# Shaping a minibinder against Csm2

The target is the CRISPR system Cms protein Csm2 from Chloroflexota, possibly a single domain of it: MTQPRQGLERDRQDPRGNRPPAAGLPEGYLRNGYFDAKGNVLPEVIQAWPMELAKTFLEVKPKLNTAQLRRFYAKVRDIEHRLDMDDDKELFQSLKEQIYSLGPIAAAAVGRQNAPQQFKQFIDLNIPHAVRSVKHFKRGFVTHFQSIVAYVRYLEPKS

The starting design is a 64-residue minibinder: MSNKEKFKELGRLTSAYFKSEEGSEERDKLFKAIRSQFIEIIDPNDGEPKYSLDEIIEFLKSQQ

The predicted pose of the binder on its target:
């Protein structure tokens, strides 16, 4: 389904400082994935990006619901714990479906107004990285997600 | 430990991590400490307080 075509078009840049919509994702987000050239987690994955994302999730409307964040975190940690207890190489391939399912689950949360669109964008951008390998999931995505949850708790006065 | 103190400790660990040599054993140990500190901050009593095997081993060694 497409937007109607308009026969008249105004300059899309507004020089009068029209208020932009709520902030999007961090600049350059995940441009180089999670890791530096030597395989260590990038500083921005641990600190700068999680702080910015946490601020966005709490400031935009609808803000990220604490119960929804807990459900996502619990699911992500459950996948990690299964990987920690069982080193079966085929296990990760079967768990990829669980990682992919985060996308539709995030879309449903947005549809119920329990999460902002920016949270769904965050999930969708991370999934291709998270499914690349056990290392990308555990050291990259889970670490990144944990930092976001920690900063949401830091910024939110009470849950 | 207060929430403020937990985040100060995270800040110290993160700074040490970024200053450590890439690929070193020290950096790997600091990464594990950062992961443990995230768990401390998040409050694992949300019904699924799980730790990785590495985190459990490191904790048990620190109780030595």
């Amino acid at each position: 389904m497409t937007q109607p075509r308009q026969g008249l078009e105004r300059d899309r840049q507004d020089p009068r400082g029209n208020r932009p919509p709520a902030a999007g994702l961090p600049e350059g987000y995940l441009r180089n994935g999670y890791f530096d050239a030597k395989g260590n987690v990038l500083p921005e994955v641990i600190q700068a990006w999680p702080m910015e994302l946490a601020k966005t999730f709490l400031e935009v409307k609808p803000k990220l619901n604490t119960a929804q964040l807990r459900r996502f975190y619990a699911k992500v940690r459950d996948i990690e714990h299964r990987l920690d207890m069982d080193d079966d190489k085929e296990l990760f391939q079967s768990l990829k479906e669980q990682i992919y399912s985060l996308g539709p689950i995030a879309a449903a949360a947005v549809g119920r107004q329990n999460a902002p669109q920016q949270f769904k964008q965050f999930i969708d951008l991370n999934i291709p990285h998270a499914v690349r390998s056990v290392k990308h999931f555990k050291r990259g995505f889970v670490t990144h997600f944990q930092s976001i949850v920690a900063y949401v708790r830091y910024l939110e006065p009470k849950s | 430990m207060s929430n403020k103190e937990k985040f100060k400790e995270l800040g110290r660990l993160t700074s040490a991590y970024f200053k450590s040599e890439e690929g070193s054993e020290e950096r790997d140990k600091l990464f594990k400490a950062i992961r443990s500190q995230f768990i401390e901050i998040i409050d694992p009593n949300d019904g699924e307080p799980k730790y990785s095997l590495d985190e459990i081993i490191e904790f048990l060694k620190s109780q030595q």

The site is mostly helical. At one end lies the target's N40–Q47 stretch. A target helix carrying R139, T143, Q146, A150 and Y154 runs through the middle, flanked by Y73, R77 and E80. The binder meets this surface mainly with its first two helices.

Every structure and every effect on binding here comes from computation, not from an experiment. Each round applies several mutations to the best design so far, called the template, so any explanation that singles out one mutation is an inference.

## The face against the target's central helix

Q: Suppose E22F, in a binder loop, and F31R, in helix 2, are present. Does this become a poorer binder?

A: Yes, it is predicted to be much poorer. In the template, binder F31 rests against target V41, R139 and T143, while binder E22 sits near the similarly charged target D36. The variant has no reliable placement, so its contacts are unknown. Arginine plausibly disrupts the ring's packing and brings positive charge up against target R139.

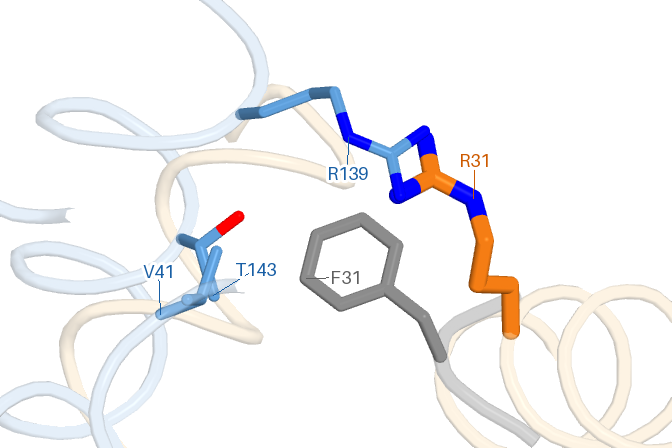
F31R by target V41, R139 and T143, with the variant overlaid on the earlier pose (old side chain gray, new orange, target residues blue). Here and below, any dashes link polar atoms that lie close in one sampled model; the text counts only contacts that most of the models share.

Q: Does the variant with F31I and F38Q, both in helix 2, still hold onto the target as well as before?

A: No, it is modelled to hold on less well. Besides shrinking binder F31, this round removes the binder F38 ring from target Q146, S147 and A150. No trustworthy pose emerges, but losing both aromatic surfaces probably leaves helix 2 less to pack with.

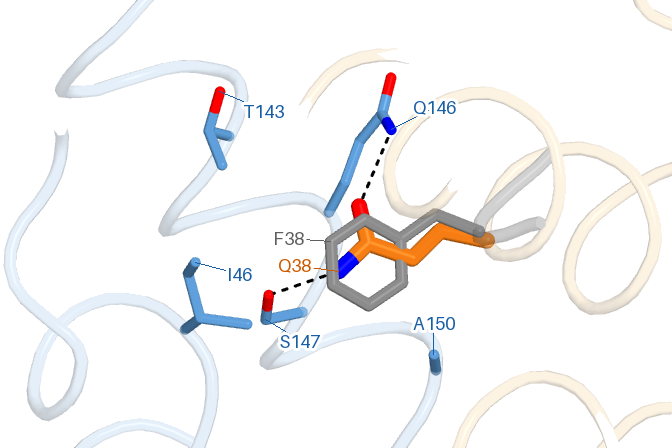
F38Q among target I46, T143, Q146, S147 and A150.

Q: Any binding benefit from F7M and Y17S in helix 1?

A: None. The pair is a large predicted liability. Binder F7 normally lies against target A150 and Y154, and binder Y17 touches target I46 while hydrogen bonding to the V41 backbone. The new contacts are uncertain, though methionine lacks a flat ring and serine is probably too short to stand in for tyrosine.

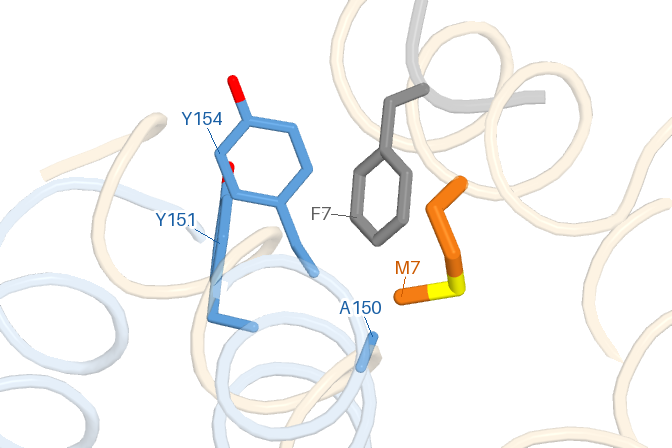
F7M near target A150, Y151 and Y154, with the variant superimposed on the earlier pose.

Q: Would F7N and the loop mutation Y51F leave the binder binding any differently from the template?

A: Yes, more weakly in the prediction, and without a dependable pose. Binder Y51 has no lasting contact to lose. Suspicion therefore falls on binder position 7, where a small polar amide seems a poor match for target A150 and Y154.

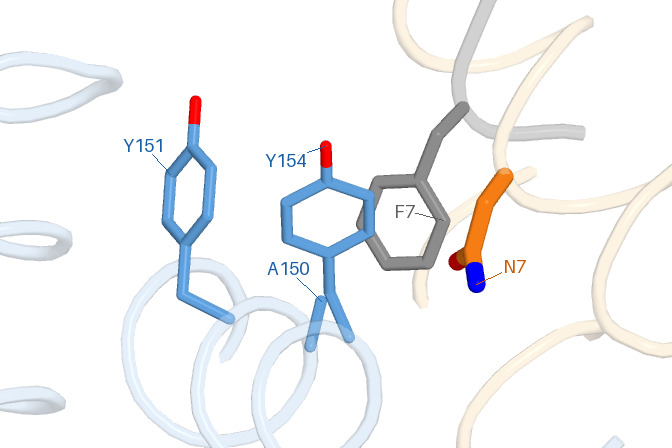
F7N beside target A150, Y151 and Y154.

Q: Suppose helix 2 carries D28Q and I42D, and the following loop K50E and Y51N. Is the result a poorer binder?

A: Yes, a far poorer one is expected. Binder D28 forms a salt bridge with target R139, and binder I42 nestles among target Y73, Q146, V149 and A150. Neither loop residue makes steady contact. The variant cannot be placed with confidence, but it removes a charge pair and puts an acid where a largely nonpolar patch would make it costly to bury. The starting design remains the template.

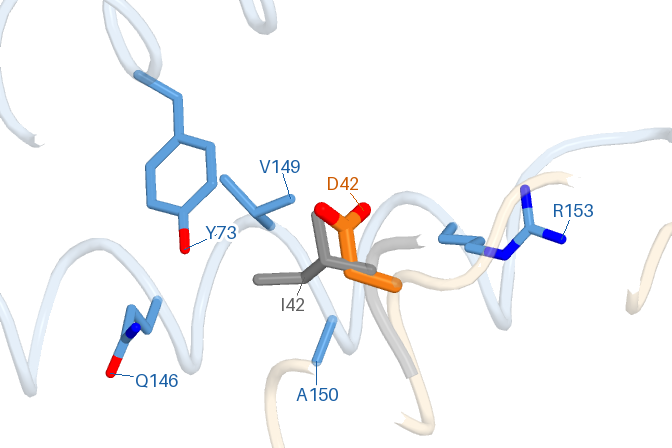
I42D with target Y73, Q146, V149, A150 and R153.

Q: With E22A in the loop and R27N, R35K and F38L in helix 2, does the binder still hold on as well?

A: Yes, and far better by prediction, so this becomes the template. Binder A22 touches target K38, replacing an acid that sat near target D36. Binder N27 hydrogen bonds to target N40, which arginine merely leaned on. Binder K35 keeps the salt bridge to target E80 and the hydrogen bond to Q146 without arginine's close approach to R77. Binder L38 still meets target Q146 and S147, though no longer A150.

The pose shifts too, and binder Y17 trades its contact with target I46 for a hydrogen bond to N40. Relief of charge repulsion may contribute to the gain, but the mutations share the credit.

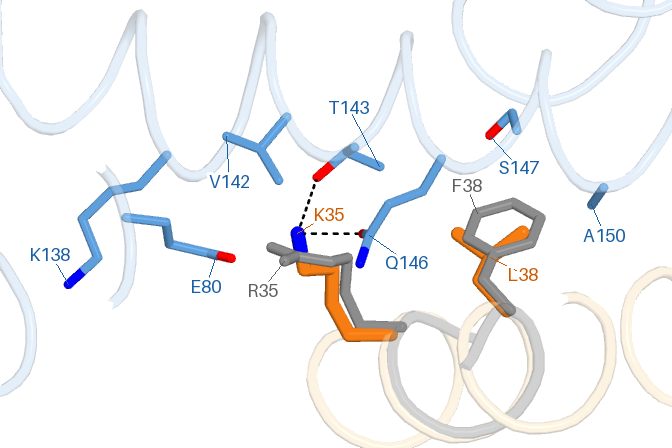
R35K and F38L facing target E80, K138, V142, T143, Q146, S147 and A150.

## Helix 1 and the outer surface

Q: Any binding benefit from K4R in helix 1 and E55I in helix 3?

A: No benefit and no harm are predicted. Neither binder position steadily touches the target before or after, which fits the result. The template stays as it is.

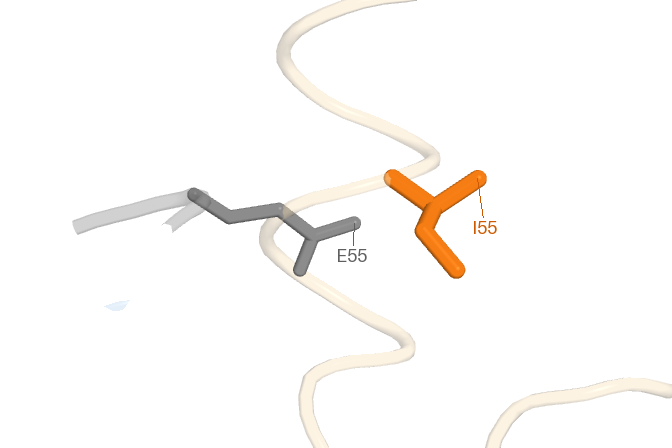
E55I, with the old binder overlaid on the new pose and no target residue near enough to draw.

Q: Would T14E and F18Y, both in helix 1, make the binder bind any differently?

A: Yes, it is expected to bind more strongly, and both mutations join the template. Binder T14 only grazes target I46 and Q47, whereas the longer E14 lies against both and hydrogen bonds to Q47. Binder F18 touches target L42 and P43, while its replacement Y18 meets target P43 and I46 and hydrogen bonds to the V41 backbone.

The pose moves, and binder K35 loses a hydrogen bond to target T143. Even so, this end of the site seems to reward side chains that combine packing with a polar tip.

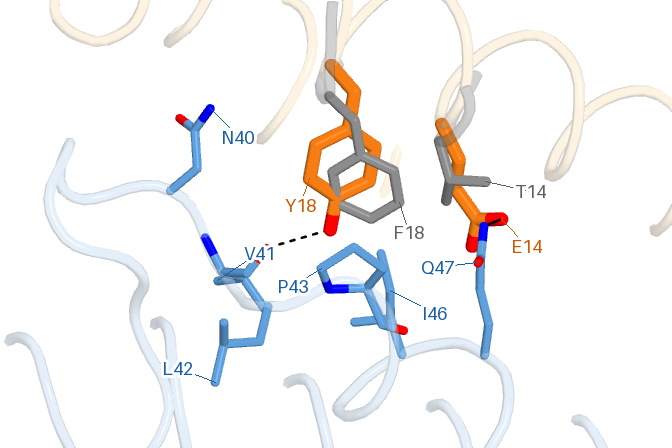
F18Y and T14E alongside target N40, V41, L42, P43, I46 and Q47.

## The flank around target Y73 and R153

Q: Suppose Y18L is present, along with D46Y in the loop after helix 2. Does the binder get worse?

A: No, it is computed to be about as good as before. Binder L18 keeps target P43 but gives up I46 and the bond to V41. Binder D46 had a hydrogen bond to target Y73 and a salt bridge to R77. The new tyrosine instead spreads over target R70, Y73, V149 and R153 and bonds to the R70 backbone. Gains and losses may cancel in the shifted pose, and neither mutation is kept.

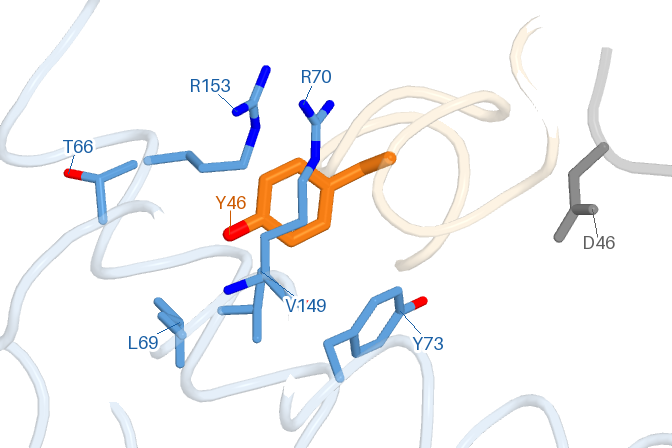
D46Y near target R70, Y73, V149 and R153, with the old binder superimposed on the new pose.

Q: Does a variant with I42Y in helix 2, I57H in helix 3, and D46E and K61T in loops hold on as well as the template?

A: Yes, about as well in the model. Binder Y42 retains target Y73 and V149 but loses Q146, A150 and a backbone bond to R153. Binder E46 leaves target Y73 and R77 and bonds to R153 through its own backbone. Binder H57 reaches target M51, while binder T61 makes no steady contact. The pose adjusts, apparently swapping contacts for others of similar worth. The template is unchanged.

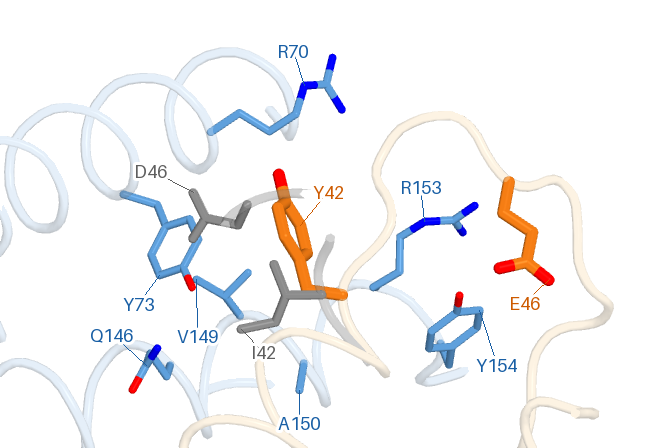
I42Y and D46E among target R70, Y73, Q146, V149, A150, R153 and Y154.

Q: Any binding benefit from N3L in helix 1 and L53A in helix 3?

A: Yes, a predicted benefit, and both are carried forward. Binder N3 hardly reaches target R153, but leucine settles against it, plausibly using the hydrocarbon stretch of the arginine. Binder L53 only brushes target A74, and alanine makes no lasting contact. The gain comes even though binder D46 loses its bond to target Y73 and binder K6 now sits near the positive target R153.

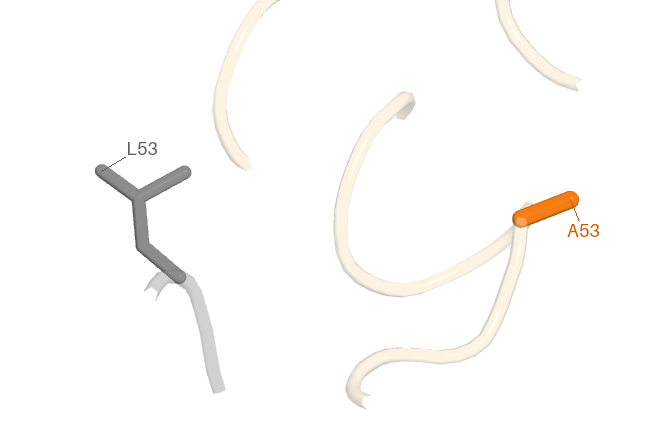
L53A, with the old binder placed on the new pose and no target residue close enough to show.

## Along helix 2 and its neighboring loops

Q: Would Y17M in helix 1, with F31L, L38I and I41V in helix 2, change how the binder binds?

A: Yes, it is predicted to bind much more weakly, with no convincing pose. Methionine cannot reproduce the hydrogen bonds from binder Y17 to target N40 and V41. The other swaps look mild, but they shrink or reshape side chains lying along the target's central helix, including binder I41 against target A150. Staying hydrophobic is apparently not enough.

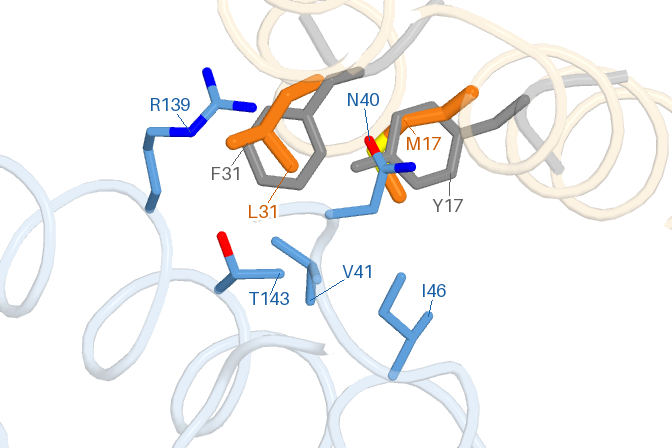
F31L and Y17M with target N40, V41, I46, R139 and T143.

Q: Suppose K6E in helix 1 and D28E in helix 2 are present. Is this a poorer binder?

A: No, it is expected to be about as good. Binder E28 preserves the salt bridge to target R139, so either acid seems to serve. Binder E6 removes the like-charge pairing with target R153 but finds no steady partner. Neither mutation is adopted.

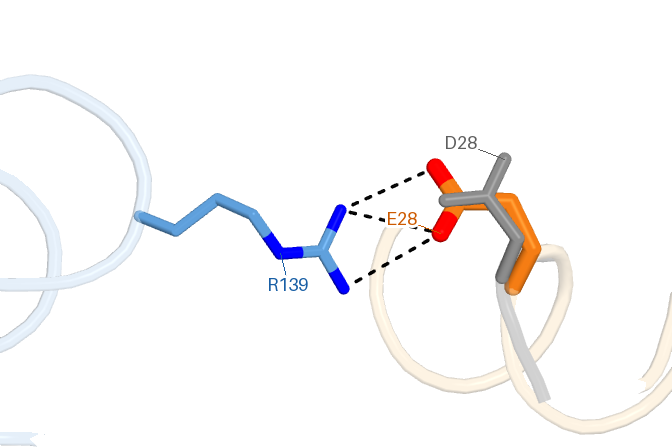
D28E next to target R139.

Q: Does the F7I and K35E variant still hold onto the target as well as before?

A: No, its modelled hold is far weaker. Binder I7 still touches target Y151 and Y154 but loses A150. Binder K35 had a salt bridge to target E80 and hydrogen bonds to Q146 and the K138 backbone. Glutamate loses them all and faces target E80 with the same charge. That reversal is a likely cause, though the lost ring may matter too.

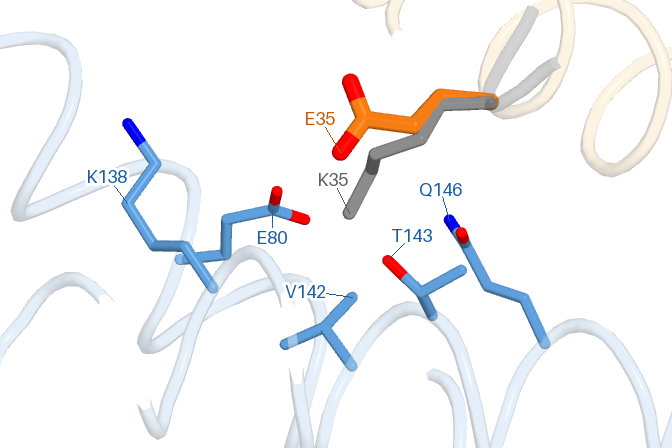
K35E by target E80, K138, V142, T143 and Q146.

Q: Any binding benefit from N27H and L38K in helix 2?

A: None. Together they are a severe liability in the prediction. Binder N27 hydrogen bonds to target N40, and binder L38 sits against target Q146 and S147. The variant's pose is too uncertain to read, but histidine may miss that bond, and lysine would bring a charge into the packed middle of the interface.

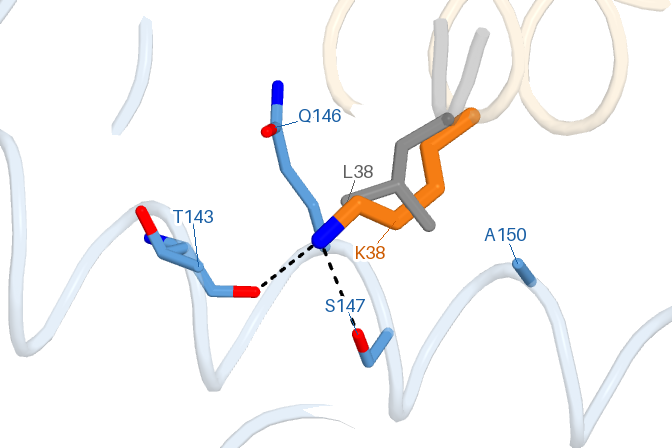
L38K near target T143, Q146, S147 and A150.

Q: Would the loop mutations A22R and P44E leave the binder binding any differently?

A: Yes, more weakly, as computed. Binder R22 still touches target K38, now pairing two positive side chains, and binder position 44 only skims target R153 either way. Hydrogen bonds disappear from binder N27 to target N40 and from the binder I42 backbone to target R70. These losses may outweigh the end of binder K6's close approach to target R153.

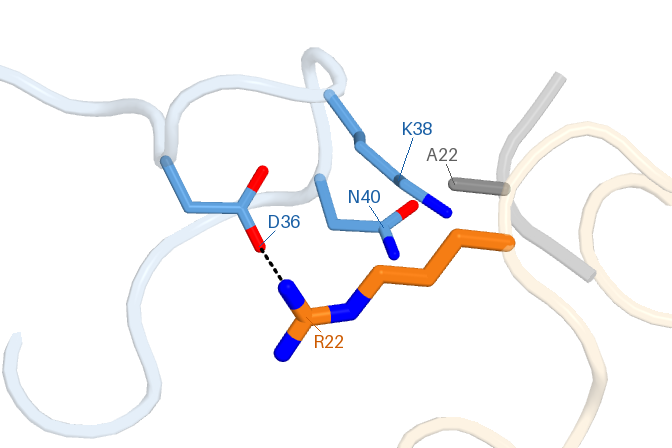
A22R beside target D36, K38 and N40.

## The whole interface

The best design carries N3L, T14E, F18Y, E22A, R27N, R35K, F38L and L53A. It has a confidently modelled interface and is predicted to bind far better than the start.

Its sequence is: MSLKEKFKELGRLESAYYKSEAGSEENDKLFKAIKSQLIEIIDPNDGEPKYSADEIIEFLKSQQ

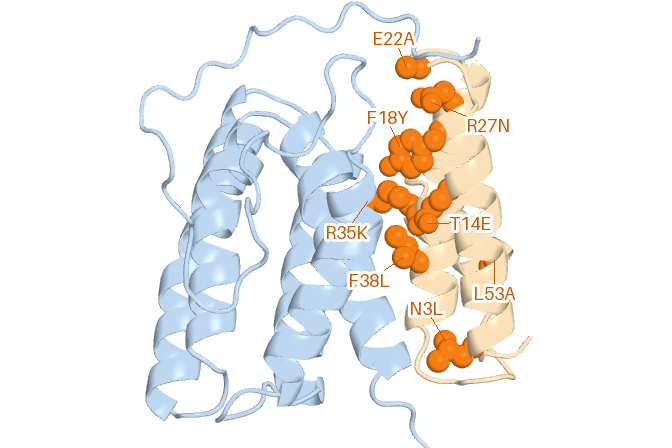
The final complex, with the target pale blue, the binder pale orange and side chains that differ from the start as orange spheres.

The predictions favor a well-fitted hydrophobic face along the target's central helix: phenylalanine at binder positions 7 and 31, leucine at 38, and isoleucine at 41 and 42, with L3 extending the packing to target R153. Tyrosine at binder position 42 is tolerated in one combination.

Around that face, they favor matched polar groups. Binder position 28 suits an acid opposite target R139, and position 35 a lysine opposite target E80. Binder E14, Y17, Y18 and N27 supply hydrogen bonds to the target's N40–Q47 stretch, with a small neutral residue at binder position 22 nearby.

Since no mutation is tested alone, the warnings come from combinations. The predictions disfavor designs that remove the rings at binder positions 7, 17 or 31, put charges at 31, 38 or 42, or point an acid at target E80.